# Minibinder design against a sporulation phosphotransferase B domain

The target is the sporulation initiation phosphotransferase B C-terminal domain-containing protein from Salisediminibacterium.

Target sequence: MNKPLETLQILSHARHDWLNHIQLIDGYLSLKQPDKAREVIKRVIAQSQNESEMMKLQAPAFAEKVLTFNWFHHAFSLSFEASVEDIWTDSDALLCACFDAFTSMMDRHSQSGADQDMELMIQDSVDKQVTFHFQGVLLINDRFLKETEQFLATYSSTVDEWSLSEQECSFVLKPERDGTNT

Starting binder: SSYTITSSSSSGLTFSERFKIEKVRVRLRRLMKLFKEFPGFSDEEKLDMVLAAISDGDFFFFFFF

All structures and outcomes here are a structural model's predictions, plausible but untested by experiment.

## 1. Position 19

The first design replaces F with Q at position 19, in the binder's first helix. The modelled interface deteriorates sharply, and the binder can no longer be placed reliably. F19 lies against the target's strands, touching E119, M121, T131 and H133. A polar amide is probably a poor substitute for the broad, nonpolar ring covering this patch. The starting sequence remains the baseline.

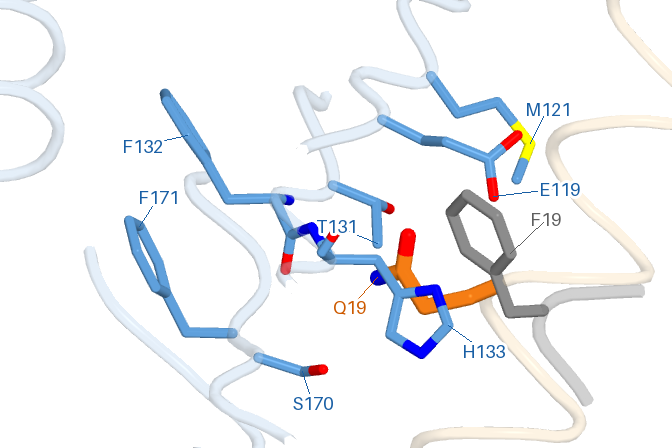
F to Q at position 19, laid onto the earlier pose near target M121, T131 and H133, with the old side chain gray, the new one orange and target residues blue. In every panel, a dashed line is a polar contact in that particular model; the discussion ignores those that don't recur across predictions.

## 2. Positions 19, 22 and 33

Three replacements come together in the first helix: F to M at position 19, E to D at 22 and K to N at 33. By the model, this design is far less likely to bind, and its pose is uncertain.

Methionine keeps position 19 hydrophobic but lacks the ring. Aspartate shortens E22, which touches target M121 and hydrogen-bonds to Q123. Asparagine removes the charge K33 uses to pair with target E53 and E85. Any of these could be responsible.

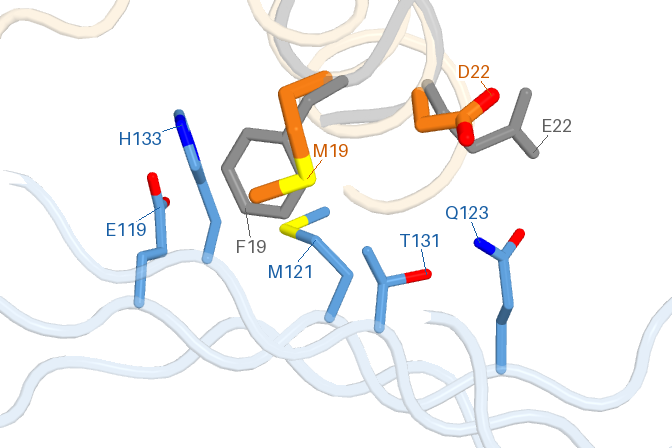
F to M at position 19 and E to D at 22, with target E119, M121, Q123, T131 and H133.

## 3. Positions 26, 30 and 51

Next come V to L at position 26, R to L at 30 and L to R at 51. The predicted interface is much worse, with no dependable placement.

V26 sits against target E81, A82, M121 and Q123, while L51, in the second helix, makes no consistent contact. R30 forms a salt bridge with target E81 and hydrogen bonds to N50 and the A82 backbone. A leucine side chain can do none of that, making position 30 the likeliest culprit, though it is not isolated.

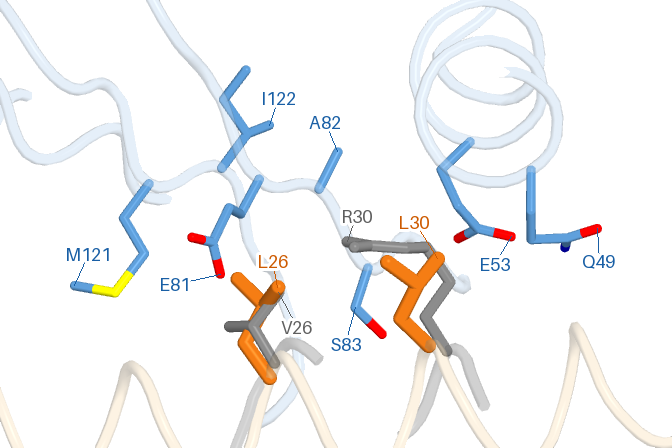
V to L at position 26 and R to L at 30, with target Q49, E53, E81, A82 and M121.

## 4. Position 1

With S to N at position 1, the modelled interface is essentially unchanged. The terminal serine only grazes target D160, and asparagine finds no lasting partner, so little is at stake. The baseline stays.

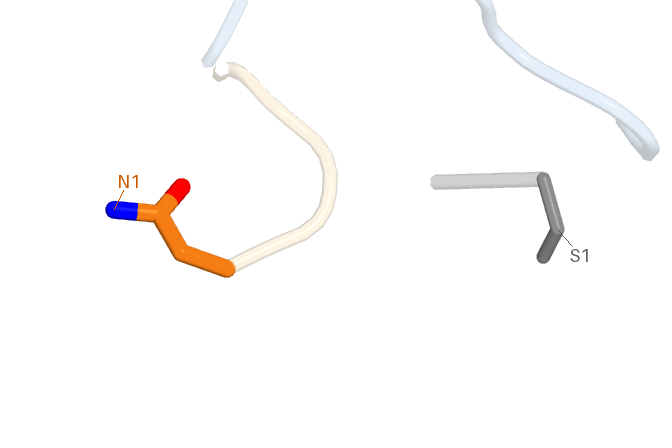
S to N at position 1, with the old binder laid onto the new pose and no target residue close enough to draw.

## 5. Positions 5, 23 and 26

This design combines I to R at position 5, K to R at 23 and V to L at 26. The modelled interface improves, and all three enter the baseline.

In the binder's N-terminal loop, I5 has no regular partner, whereas R5 hydrogen-bonds to the target's V159 backbone and pairs backbone to backbone with W162. R23 preserves the lysine's salt bridge with target E119 and lies more closely against it. L26 keeps the valine's contacts and also reaches target S83, suggesting room for a larger hydrophobe. Elsewhere, binder E45 gains a salt bridge with target R38. The credit cannot be divided among the replacements.

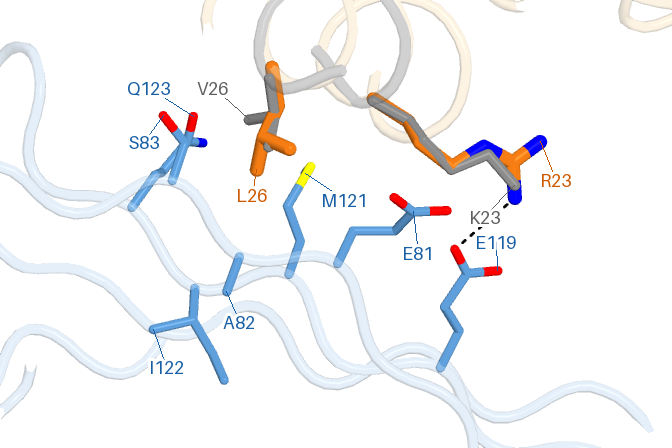
V to L at position 26 and K to R at 23, with target E81, S83, E119, M121 and Q123.

## 6. Positions 2, 27 and 45

S to A at position 2, R to Y at 27 and E to Y at 45 together make the binder much less likely to bind, by the model.

Position 2 is marginal with either residue. Y27 still touches target E81, but offers a neutral hydrogen bond in place of a salt bridge. Y45, in the second helix, stays against target K42 but loses the bridge to R38. Binder F15 also slips off target E161 and F171. Losing two charge pairs plausibly explains the decline.

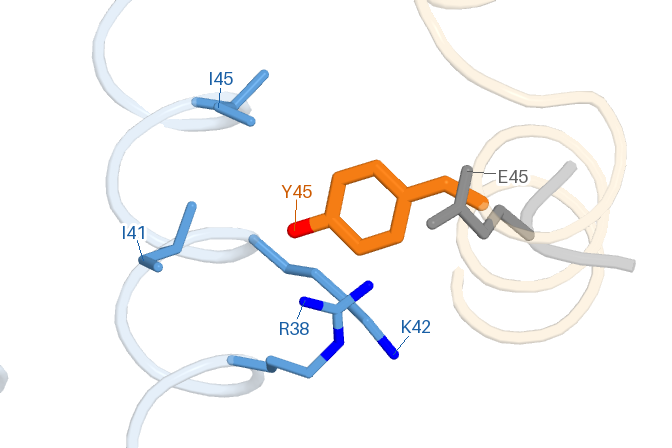
E to Y at position 45, with target R38, I41, K42 and I45.

## 7. Positions 33, 38 and 45

Here the replacements are K to E at position 33, F to L at 38 and E to R at 45. The predicted interface deteriorates severely, leaving no trustworthy pose.

In the baseline, K33 pairs with target E53 and E85, and E45 with target R38. Both reversals would bring like charges together. F38, in a loop, only brushes target I45, so the charges are the stronger suspects.

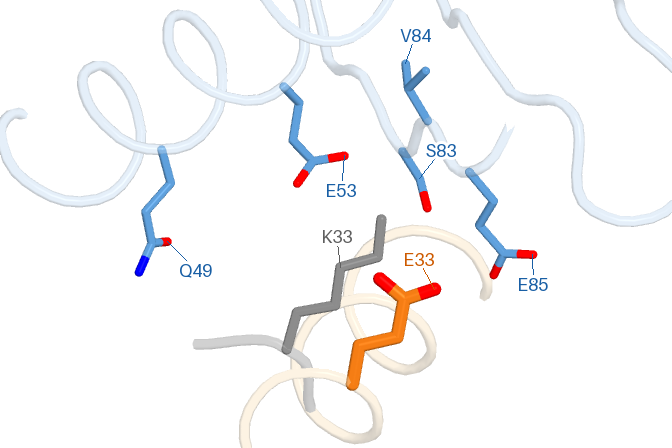
K to E at position 33, with target Q49, E53, S83, V84 and E85.

## 8. Positions 2, 3 and 16

The design with S to W at position 2, Y to V at 3 and S to L at 16 is about as likely to bind as the baseline, by the model, and is not kept.

W2 settles against target S165, while V3 gives up the tyrosine's contacts with I140 and L145 and its backbone hydrogen bond to L164. Position 16 stays peripheral. Binder F38 gains target Q49, and F15 loses T131, H133 and F171. Gains may offset losses, but the contacts do not clearly explain the tie.

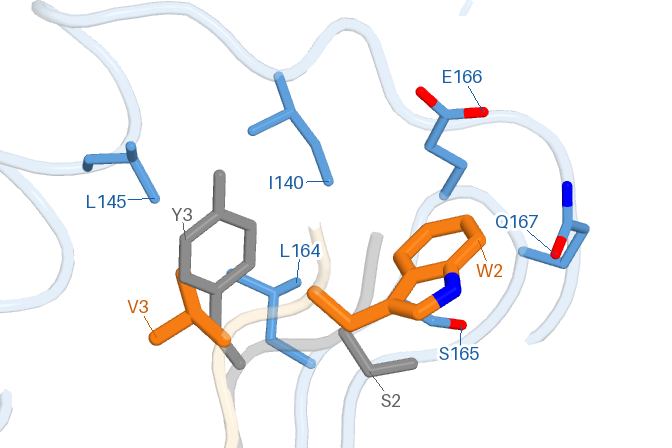
Y to V at position 3 and S to W at 2, with target I140, L145, L164 and S165.

## 9. Position 51

L to R at position 51, now on its own, improves the modelled interface and joins the baseline.

Neither residue makes a sustained contact with the target, and the one new proximity, binder E37 to target E53, is between like charges. The contacts therefore do not explain the gain; an indirect effect on the binder's second helix is possible. With both L26 and R51 now accepted, suspicion in design 3 falls more heavily on the loss of R30.

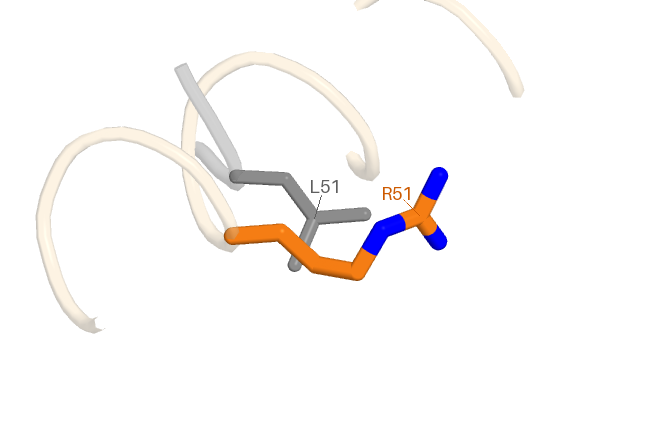
L to R at position 51, with no target residue close enough to draw.

## 10. Position 30

Replacing R with Q at position 30 leaves the binder less likely to bind, by the model.

Glutamine keeps the hydrogen bond to target N50 and makes one to the A82 backbone, but loses E81 and its salt bridge. Binder E22 also loses its hydrogen bond to target Q123. Taken with the leucine in design 3, this suggests that the site wants arginine's charge and reach as well as its polarity.

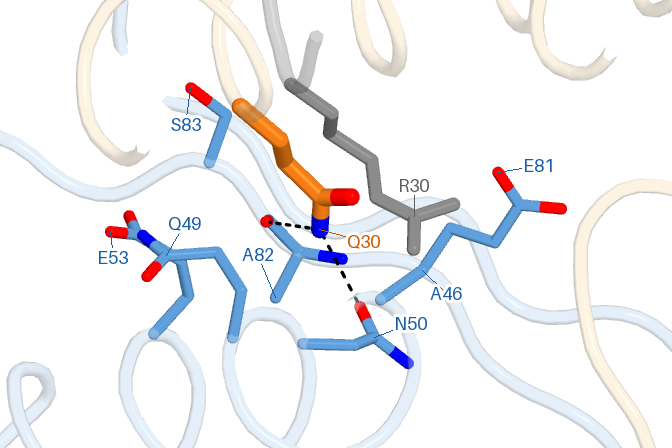
R to Q at position 30, with target Q49, N50, E53, E81 and A82.

## 11. Positions 18, 41 and 62

This design carries R to K at position 18, F to Y at 41 and F to I at 62. The modelled interface deteriorates.

The pose shifts, and all three positions disengage. K18, though still positive, does not keep the salt bridge with target E161. Y41 leaves the loop phenylalanine's place against target K42 and I45, and I62, in the third helix, loses target R43. The replacements look conservative, but reach and shape may matter here; their separate effects are unknown.

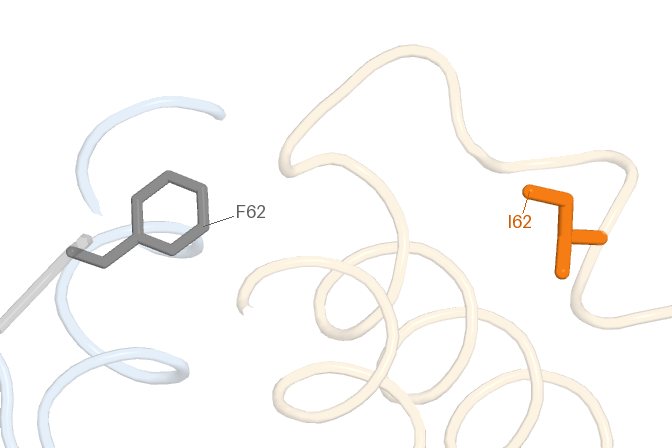
F to I at position 62, with the old binder laid onto the new pose and no target residue close enough to draw.

## 12. Positions 21, 49 and 52

With I to V at position 21, M to F at 49 and A to D at 52, predicted binding weakens.

Position 21 stays clear of the target. In the second helix, F49 rests against target K42 and I45, where methionine only skims K42. D52 forms a salt bridge with K42 but also approaches the acidic E39. The pose moves, and the first helix loses contacts with target M121, H133 and S163, perhaps outweighing the local gains.

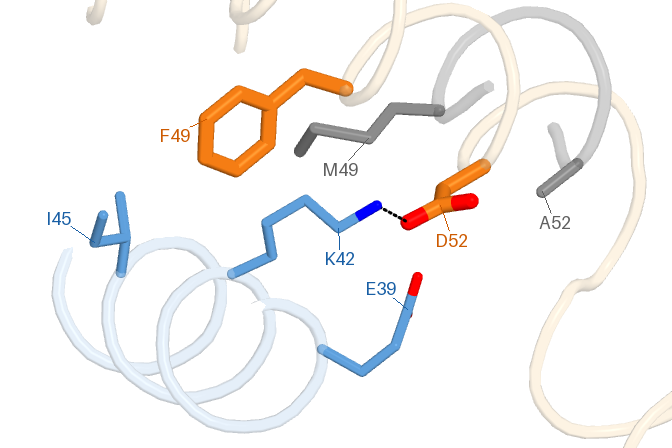
M to F at position 49 and A to D at 52, with target E39, K42 and I45.

## 13. Position 4

T to S at position 4 makes no appreciable difference to the modelled interface. Removing the methyl group trades a glancing contact with target W162 for one with L164, and the baseline keeps its threonine.

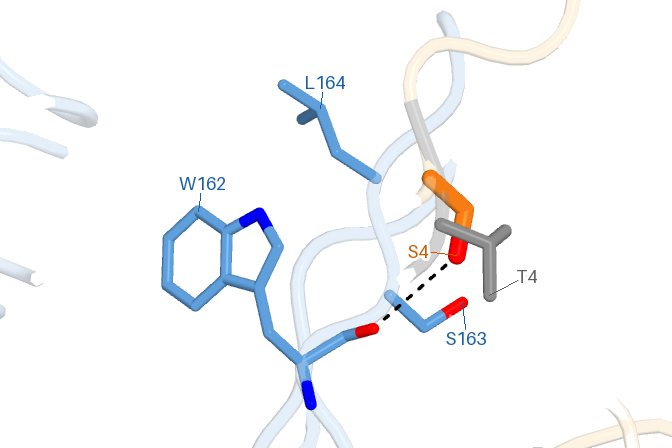
T to S at position 4, with target W162, S163 and L164.

## 14. Position 52

A to D at position 52 returns alone, and the predicted interface deteriorates.

Where alanine has no lasting contact, aspartate again forms a salt bridge with target K42. But the pose shifts, binder S16 and E22 lose their hydrogen bonds to target H133 and Q123, and R23 leaves M121. The new charge pair seems to come at the expense of the first helix's fit, which could also account for design 12.

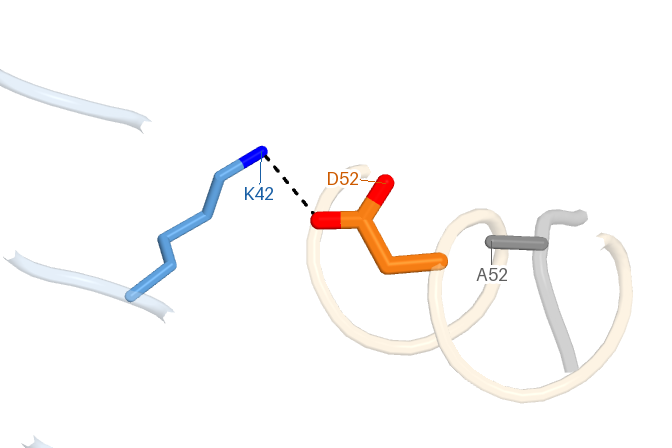
A to D at position 52, with target K42.

## 15. Position 45

By the model, the binder with only E to R at position 45 is less likely to bind.

The glutamate pairs with target R38 and touches K42; arginine engages neither, probably because these basic residues repel it. The pose shifts, with the same first-helix losses as in design 14. The decline is milder than in design 7, suggesting that the replacements at 33 or 38 added to the damage there.

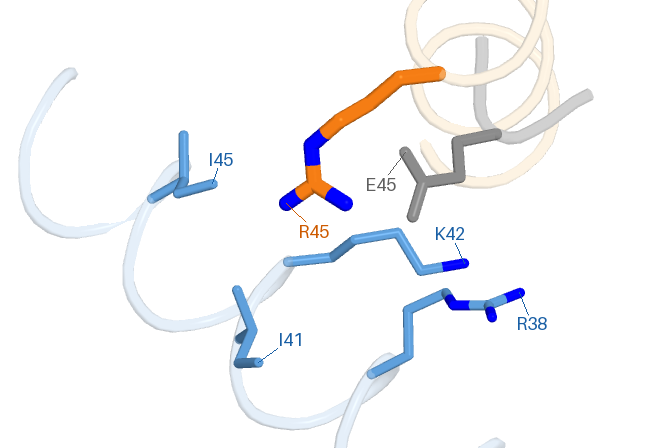
E to R at position 45, with target R38, I41, K42 and I45.

## 16. Positions 18, 60 and 62

The replacements are R to N at position 18, F to Y at 60 and F to M at 62. The modelled interface deteriorates markedly.

N18, short and neutral, loses the salt bridge to target E161. In the third helix, Y60 loses faint contacts with target R43 and E81, and M62 comes away from R43. As the pose shifts, binder F15 loses target V172, and the S16 and E22 hydrogen bonds go. Design 11 also alters both 18 and 62, so their roles cannot be separated.

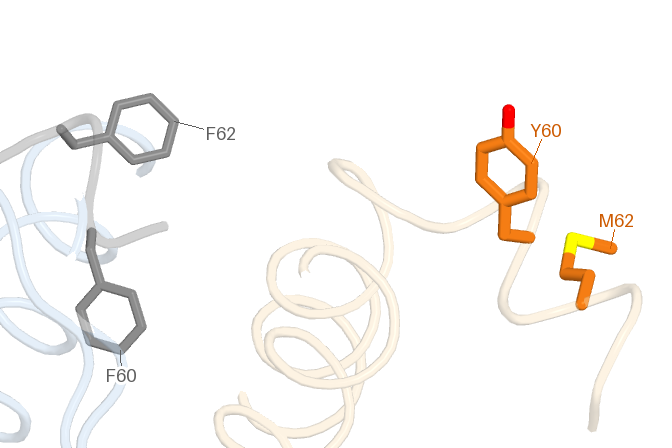
F to M at position 62 and F to Y at 60, with the old binder laid onto the new pose and no target residue close enough to draw.

## What the target wants from a binder

The best is design 9, carrying I to R at position 5, K to R at 23, V to L at 26 and L to R at 51. Its interface is confidently modelled, and it is predicted to be far more likely to bind than the starting sequence.

Final binder: SSYTRTSSSSSGLTFSERFKIERVRLRLRRLMKLFKEFPGFSDEEKLDMVRAAISDGDFFFFFFF

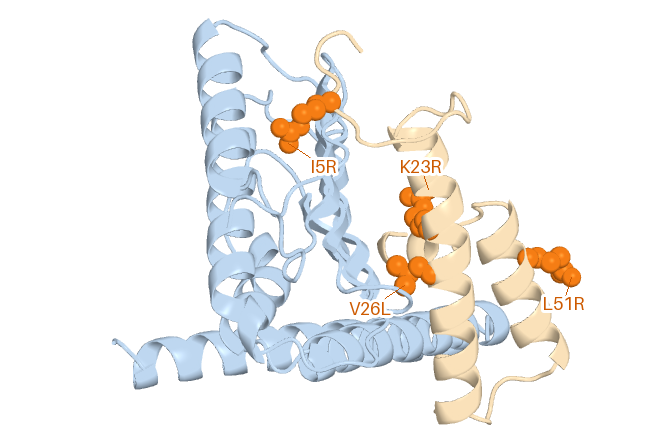
The whole final complex, with the target pale blue, the binder pale orange and side chains that differ from the start as orange spheres.

The predictions favor a first helix that lays hydrophobic side chains on the target's strands: F15 over H133 and S170 to V172, F19 over M121 and T131, and L26 beside S83 and M121. Long basic side chains meet the surrounding target acids, with R18 at E161, R23 at E119, R27 and R30 at E81, and K33 at E53 and E85. Binder S16 and E22 add hydrogen bonds to target H133 and Q123. Single replacements support F19 and R30 directly, while the others rest on contacts or combined changes.

On the target's helical side, the model favors an acid at binder position 45, facing R38, with L34, F38 and F41 covering target I45 and F62 against R43. Arginine at 51 helps without a steady contact, and positions 1 and 4 tolerate the small polar swaps tried.

The predictions argue against a polar residue at 19, neutralizing or reversing the paired charges, and an aspartate at 52, whose extra salt bridge comes with a poorer modelled interface overall.